Target, a CheW-like domain-containing protein from Cyanophyceae: MIMTIYSHHRSRRLANKNKENTRQIVTFLLGKEWFALPIDAIQKVVQLGKIYGDPQQKGISLTHYQGQELLVIDVARRIFGTEVLLSHKDTEQTRFLLIIHNKNNEIVGLPIDSPPSILRIPESALIPLPDIYLTQGNIDCISSTLIQVNEQQSFFLLDVSQLMSVKGDHLSVTH

Starting minibinder, 63 residues: MTKKEKALEKFRRQQLAPFRLMKRRGLLNDEVLEKIAKVFEFDSAEDAKKFYSEAEEELEKEQ

Predicted structure:
Amino acid sequence: MIMTIYSHHRSRRLANKNKENTRQIVTFLLGKEWFALPIDAIQKVVQLGKIYGDPQQKGISLTHYQGQELLVIDVARRIFGTEVLLSHKDTEQTRFLLIIHNKNNEIVGLPIDSPPSILRIPESALIPLPDIYLTQGNIDCISSTLIQVNEQQSFFLLDVSQLMSVKGDHLSVTH
Amino acid sequence: MTKKEKALEKFRRQQLAPFRLMKRRGLLNDEVLEKIAKVFEFDSAEDAKKFYSEAEEELEKEQ
Repeated sequence: MIMTIYSHHRSRRLANKNKENTRQIVTFLLGKEWFALPIDAIQKVVQLGKIYGDPQQKGISLTHYQGQELLVIDVARRIFGTEVLLSHKDTEQTRFLLIIHNKNNEIVGLPIDSPPSILRIPESALIPLPDIYLTQGNIDCISSTLIQVNEQQSFFLLDVSQLMSVKGDHLSVTH
Repeated sequence: MTKKEKALEKFRRQQLAPFRLMKRRGLLNDEVLEKIAKVFEFDSAEDAKKFYSEAEEELEKEQ
């Protein structure tokens, strides 16, 4: 699957004035807020197919991927709850699924609310989230880093390790 | 407007996305708003709310 590059990188030179290292991120909406992942965390982008196994609407479900069941962690639903649920039902918009992987060949699916885009950013765009937002929110799967490109463009950086921890916690079996 | 005041406004505007996230999650109670006002040097929780309401309106005009 070839990802489409979105206009977040339009005409603005993100690397202007700096000689520092850059990195690539994949950007997307979860609900109405912008989020990102490091590009190397994404194995593939597919259309979101049928999902199941979430009768309590907790944002953890299953889908079929390449002949196997894949755990789907719907971060947008987990963060925004009812607001996002109502929006998905009303729009009938096709959602994409990011296949996220780590070094141990563990994978999870992340449904997203826009086509993903690739953006190259300077490392100086990575700033810490103030503690009040981390401690008061206990925000699921968001890292302690905000990507601030300019005064009008920022992204919450998702934490792959936290996504994999949600998978591990969910798959725990009481015997 | 002084250099200090300009830097403070820039710092406050950088917090628009986190503020919006807390609001969308229903976590902006009076206690949290007072803490935000103190951390980002607003005179009051109401001034903070007004500032971010205006910033959100500006962002929506560009969409």

The site was a largely hydrophobic patch including target I79, F80, L129, P130, I132, Y133, I139 and F156, bordered by K32 and E33. The binder covered it mainly with its first two helices. Nothing was measured experimentally: all structures and binding effects were computational predictions. Every swap was made in the binder, on the current lead, initially the starting design.

## Mutant 1

Swapping N to T at position 29 and S to D at position 53 left predicted affinity about as it was. Neither position, in the binder's loop and third helix respectively, held a steady target contact before or after. The starting design remained the lead.

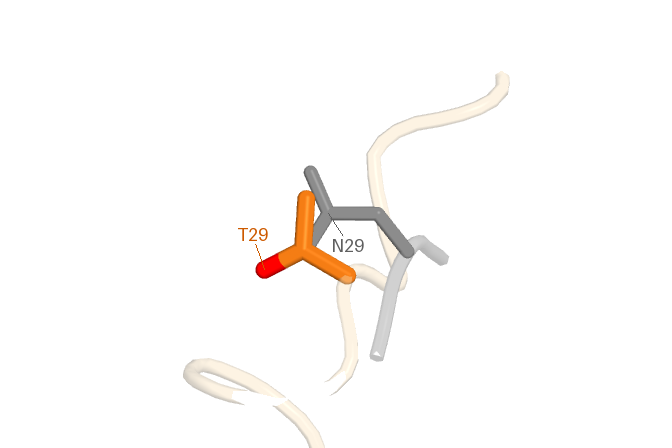
N to T at position 29, with no target residue near enough to draw; close-ups show old side chains gray, new ones orange and target residues blue. The close-ups each come from a single predicted structure, whose polar contacts are dashed; a bond that most other predictions lack is treated as absent in the text.

## Mutant 2

Compared with the current lead, the binder carrying K to E at position 10 and F to L at position 19 lost predicted affinity. It had no reliable placement on the target. In the first helix, K10 had made no steady contact and F19 had only grazed target Y133, which left the loss unexplained.

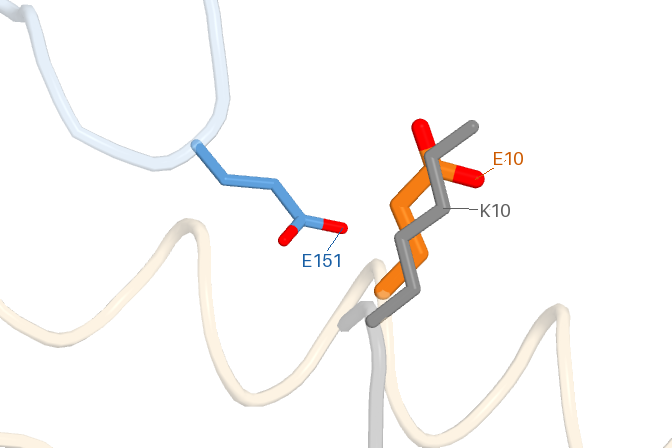
K to E at position 10, with target E151.

## Mutant 3

Q to V at position 15, M to S at position 22 and V to Y at position 32 gave a computed loss in affinity. The binding mode became uncertain. The original residues had rested on target P130 (position 15), Y133 and G137 (22), and Q136 (22 and 32). Shrinking methionine to serine may have removed useful hydrophobic cover.

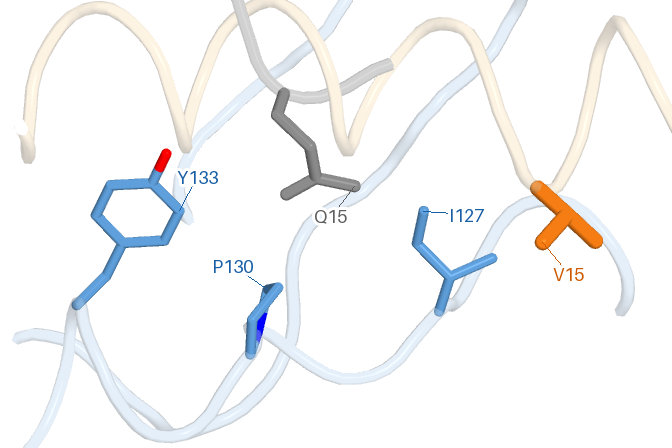
Q to V at position 15, overlaid on the earlier pose, with target I127, P130 and Y133.

## Mutant 4

With V to E at position 39 and E to K at position 54, predicted binding outperformed the current lead, and both swaps were kept. In the second helix, V39 had made no steady contact, whereas E39 leaned on target I132 and hydrogen-bonded to the backbone of D131 and I132. A carboxylate suits exposed backbone NH groups at the start of a helix, which probably outweighed repulsion from D131. Position 54 made no steady contact either way, though its contribution could not be excluded.

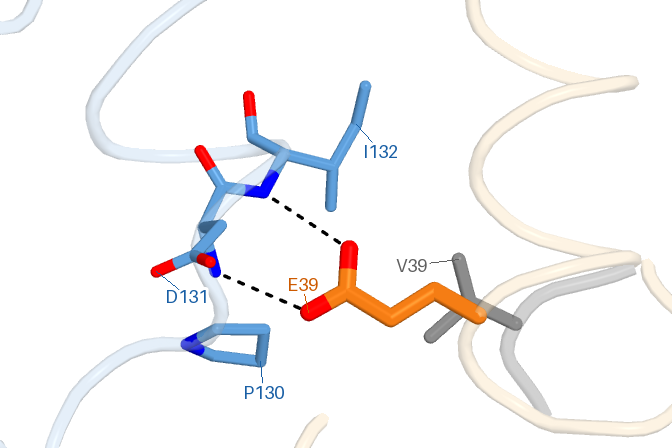
V to E at position 39, with target P130, D131 and I132.

## Mutant 5

F to L at position 19 with E to Y at position 39 was predicted to be strongly unfavorable for binding. No dependable pose emerged. In the lead, F19 had a backbone hydrogen bond to target Y133. Tyrosine at 39 probably could not reproduce glutamate's bonds to the target backbone.

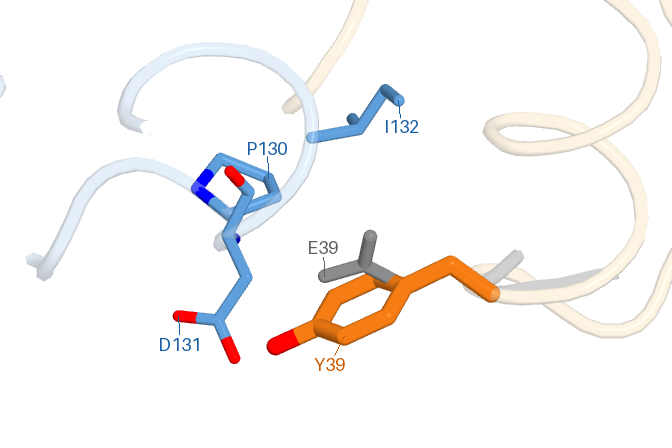
E to Y at position 39, overlaid on the earlier pose, with target P130, D131 and I132.

## Mutant 6

For F to V at position 19, R to L at position 24 and F to Y at position 40, modelled binding strength was lower than the current lead's. Position 19 lost its bond to target Y133. L24 touched target E33 and F80 but could not keep arginine's salt bridge to E33. F40 had nestled against target P130, I132 and Y133, while Y40 only brushed the first two, suggesting a poorer fit for the added hydroxyl.

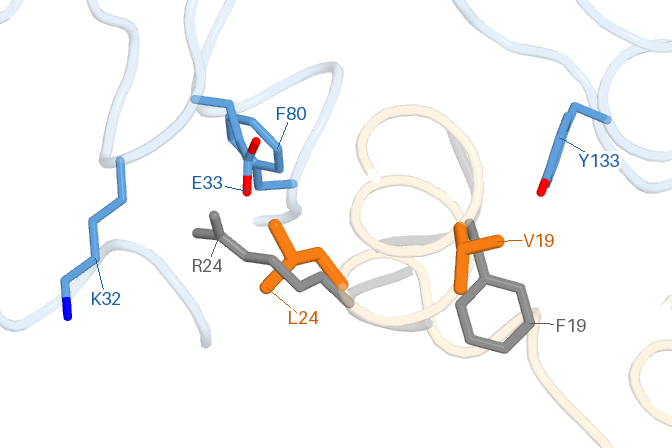
R to L at position 24 and F to V at position 19, with target K32, E33, F80 and Y133.

## Mutant 7

Swapping Q to D at position 15, R to H at position 25 and E to F at position 39 sharply weakened predicted affinity. The binder could not be placed reliably. Q15 had touched target P130, R25 had hydrogen-bonded to the backbone of target I79 and N138, and E39 to that of target D131 and I132. Histidine lacks arginine's reach and phenylalanine's ring has no polar group, so both anchors were plausibly lost.

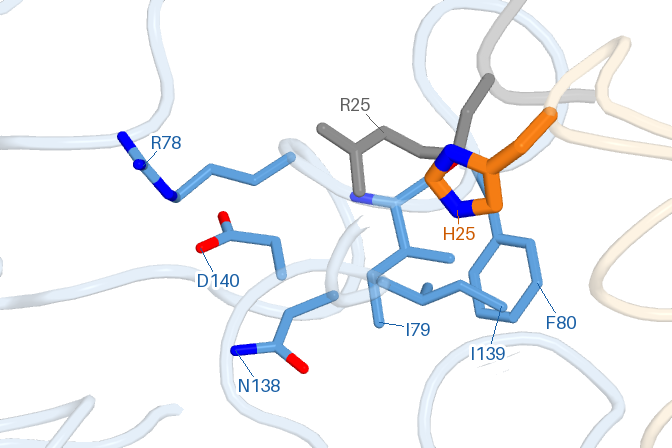
R to H at position 25, with target R78, I79, F80, N138, I139 and D140.

## Mutant 8

Against the current lead, Q to Y at position 14 with F to L at position 40 showed a loss of predicted affinity. Y14 kept glutamine's contacts with target I127 and Q148 and added E151. L40, however, lost the ring's hold on target P130, I132 and Y133, making the smaller side chain the likelier cause.

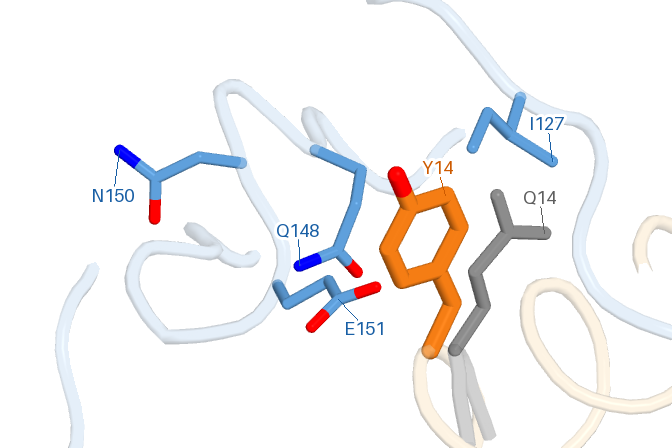
Q to Y at position 14, with target I127, Q148, N150 and E151.

## Mutant 9

N to T at position 29, D to E at position 47 and L to H at position 59 produced a computed gain in affinity, and this mutant became the lead. None of the old residues had steady target contacts, and of the new ones only H59 grazed target Q152. Binder R25 picked up target I139, but these small shifts did not clearly explain the gain.

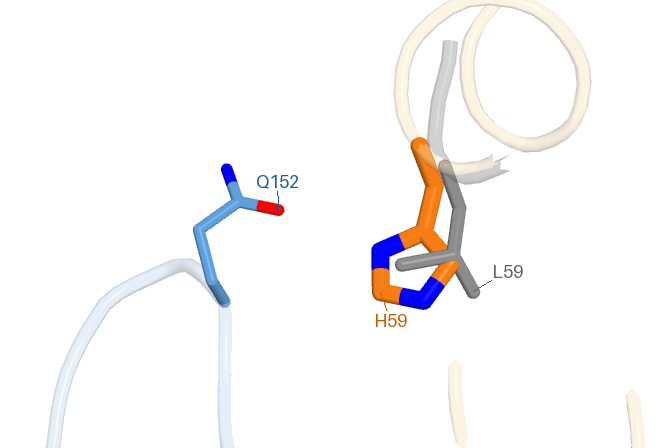
L to H at position 59, with target Q152.

## Mutant 10

With R to T at position 24, D to E at position 30, S to D at position 53 and E to Q at position 62, predicted binding surpassed the current lead. All four were carried forward. R24 had formed salt bridges with target E33 and E83 but also lay against the like-charged K32; T24 simply touched target F80. Binder R20 gained packing on target E33, and binder R25 on target F80, so the smaller residue may have let its neighbors settle. Q62 lost glutamate's hydrogen bond to target Q152, and positions 30 and 53 had no steady contacts.

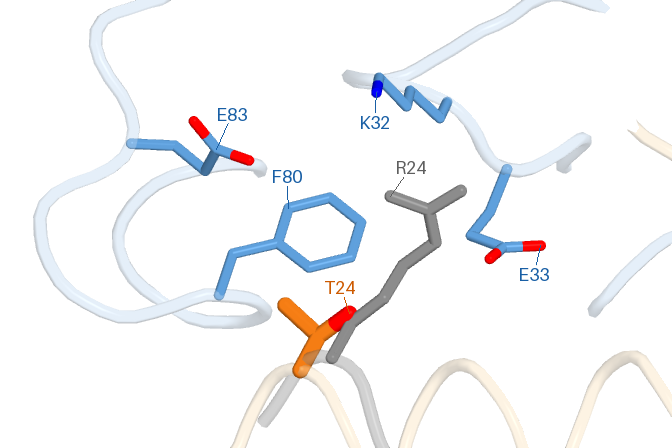
R to T at position 24, with target K32, E33, F80 and E83.

## Mutant 11

L to E at position 21, T to V at position 24, R to E at position 25 and L to A at position 27 were together very unfavorable for predicted binding. No trustworthy pose remained. L21 had sat among target F80, Y133, I139 and F156, where burying a charge would be costly. E25 could not donate arginine's hydrogen bond to the target I79 backbone. T24 and L27 had touched target F80 and G137, respectively.

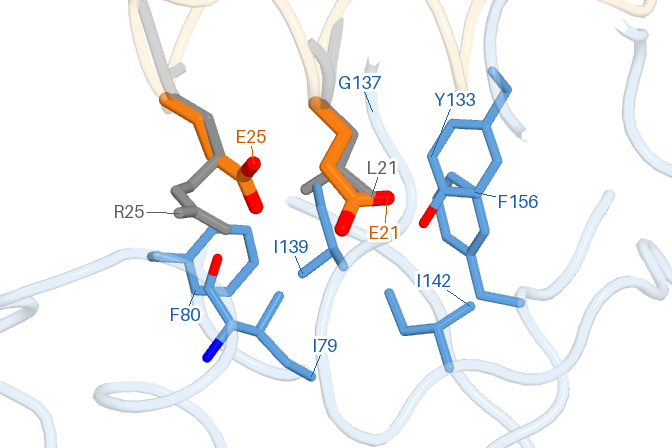
L to E at position 21 and R to E at position 25, overlaid on the earlier pose, with target I79, F80, Y133, G137, I139, I142 and F156.

## Mutant 12

For E to N at position 56 and K to R at position 61, predicted binding strength fell below the current lead's. Neither third-helix position had a steady target contact before or after. Binder T24 slipped off target F80 and binder F40 off target I132, so any effect was presumably indirect.

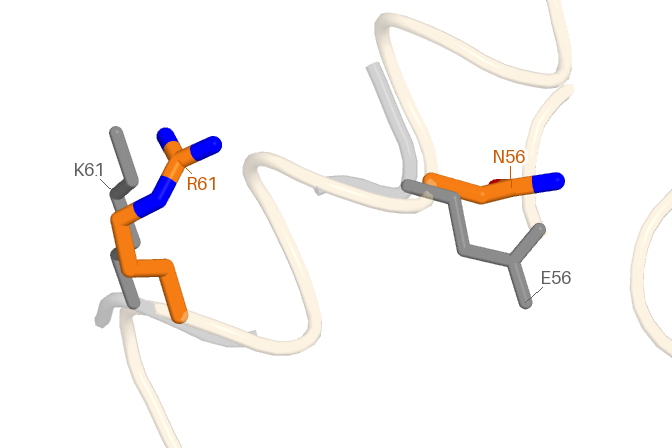
E to N at position 56 and K to R at position 61, with no target residue near enough to draw.

## Mutant 13

Swapping L to R at position 8, K to I at position 49 and K to R at position 61 improved predicted affinity, making this the new lead. None of these positions steadily touched the target in either form, and binder T24 again lost target F80, so contacts did not account for the gain. R61 had also appeared in mutant 12, so it did not decide the outcome alone.

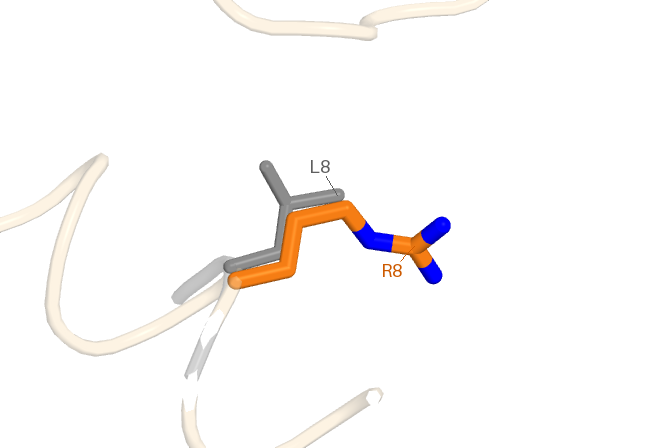
L to R at position 8, with no target residue near enough to draw.

## Mutant 14

Relative to the current lead, P to I at position 18, F to D at position 19 and R to Y at position 25 showed a large loss of predicted affinity. The placement became unreliable. Compact P18 had fitted among target L129, P130, Y133 and F156, where branched isoleucine may have been too bulky. The swap at 25 removed the arginine that bonded to the target I79 backbone. F19 had no steady contact in this lead.

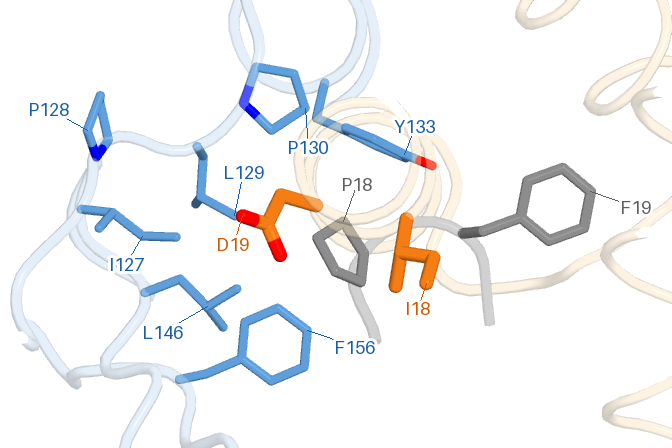
P to I at position 18 and F to D at position 19, overlaid on the earlier pose, with target I127, P128, L129, P130, Y133, L146 and F156.

## Mutant 15

F to L at position 19 with E to A at position 39 gave a large computed loss in affinity. L19 newly grazed target I132, but A39 made no steady contact, forfeiting the backbone bonds to target D131 and I132. Their loss was a plausible cause, although L19 had also featured in losing mutants 2 and 5.

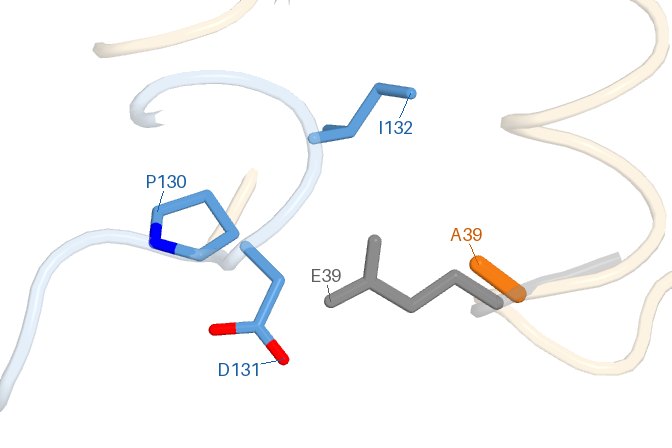
E to A at position 39, with target P130, D131 and I132.

## Mutant 16

With Q to L at position 14, R to Y at position 20 and V to F at position 32, predicted binding fell far short of the current lead. No clear binding mode was found. Q14 had touched target Q148, and R20 had formed a salt bridge with target E33 that tyrosine could not replace. V32 had fitted against target I132 and Q136, where a ring may have been too large, as in mutant 3.

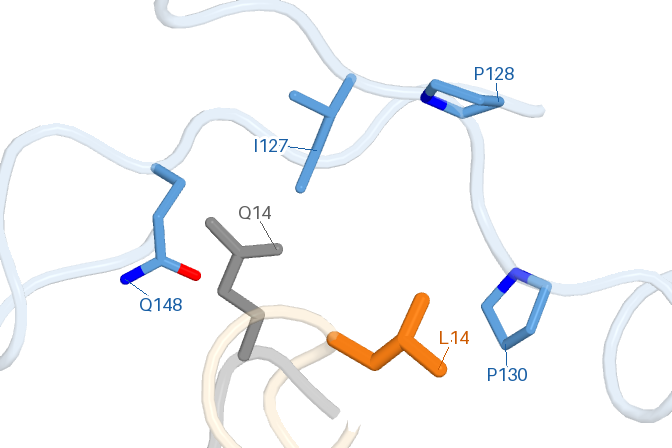
Q to L at position 14, overlaid on the earlier pose, with target I127, P128, P130 and Q148.

## Mutant 17

A to F at position 17, P to I at position 18, R to F at position 25 and Q to N at position 62 were predicted to be highly unfavorable for binding. The pose was uncertain. A17 and P18 had both lain against target F156, so enlarging them probably crowded the interface. F25 had no side-chain donor for the target I79 backbone, while Q62 had only skimmed target Q152.

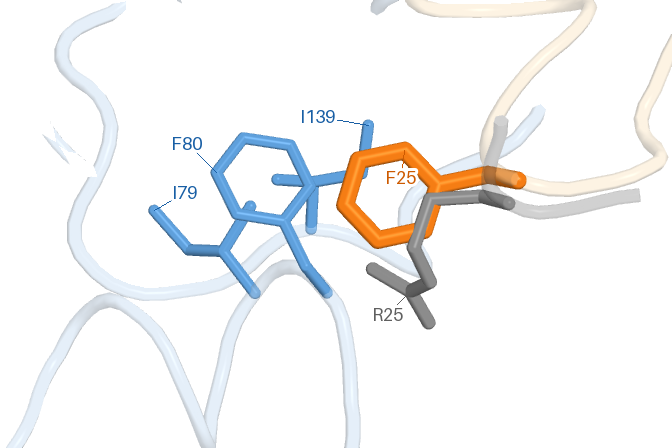
R to F at position 25, with target I79, F80 and I139.

## Mutant 18

For L to F at position 21, L to I at position 27, E to T at position 39 and F to K at position 40, modelled binding strength was far below the current lead's. No convincing placement resulted. F21 may have overfilled leucine's space among target F80, I139 and F156. T39 was probably too short for glutamate's backbone bonds, and K40 put a charge where a ring had met target P130 and I132. L27 had only brushed target Q136 and G137.

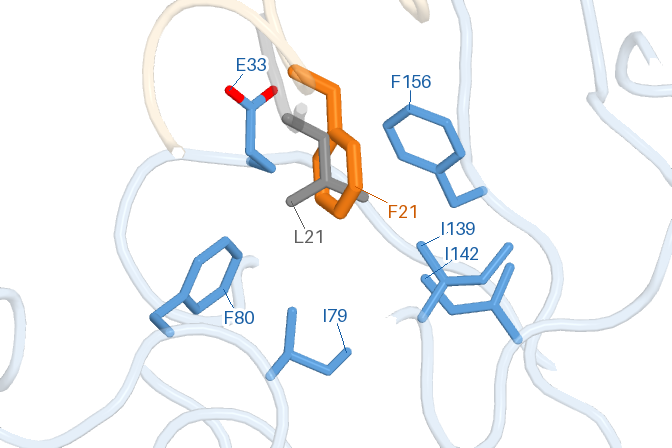
L to F at position 21, with target E33, I79, F80, I139, I142 and F156.

## Mutant 19

Swapping F to A at position 19 and E to I at position 39 greatly weakened predicted affinity. A19 gained contact with target Y133 and I39 rested on target I132, but the bonds to the target D131 and I132 backbone vanished, and binder F40 lost target I132. Hydrophobic contact apparently could not make up for those losses.

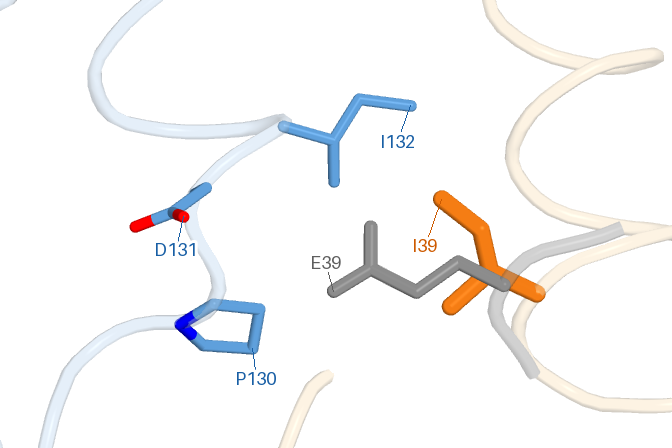
E to I at position 39, with target P130, D131 and I132.

## What the target wanted

The best design was mutant 13, which included the swaps from mutants 4, 9 and 10. Its predicted binding was far better than the starting design's, with a confidently modelled interface.

Final sequence: MTKKEKAREKFRRQQLAPFRLMKTRGLLTEEVLEKIAKEFEFDSAEEAIKFYDKAEEEHERQQ

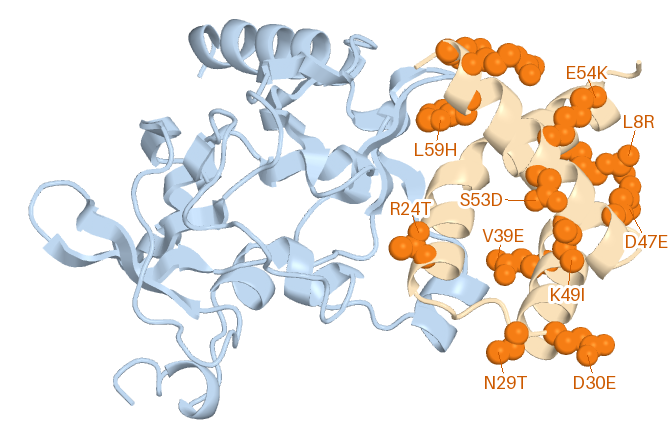
The final complex, target pale blue and binder pale orange, with side chains that differ from the start as orange spheres.

No swap was tested alone, so the preferences at single positions remained inferences. The predictions favored a closely fitted hydrophobic center: small A17 and P18 against target F156, L21 among target F80, I139 and F156, M22 on target Y133, V32 and I36 on target I132, and F40 over target P130 and I132.

Around that center they favored three long, charged binder side chains: R20 pairing with target E33, R25 bonding to the target I79 backbone, and E39 bonding to the target D131 and I132 backbone. Salt bridges from binder position 24 appeared dispensable, with threonine accepted there.

The predictions argued against extra bulk at binder positions 17, 18, 21 and 32, charge at 21 or 40, and replacing any of the three charged anchors. Binder F19 also seemed worth keeping despite its sparse contacts, since every mutant that replaced it fared worse.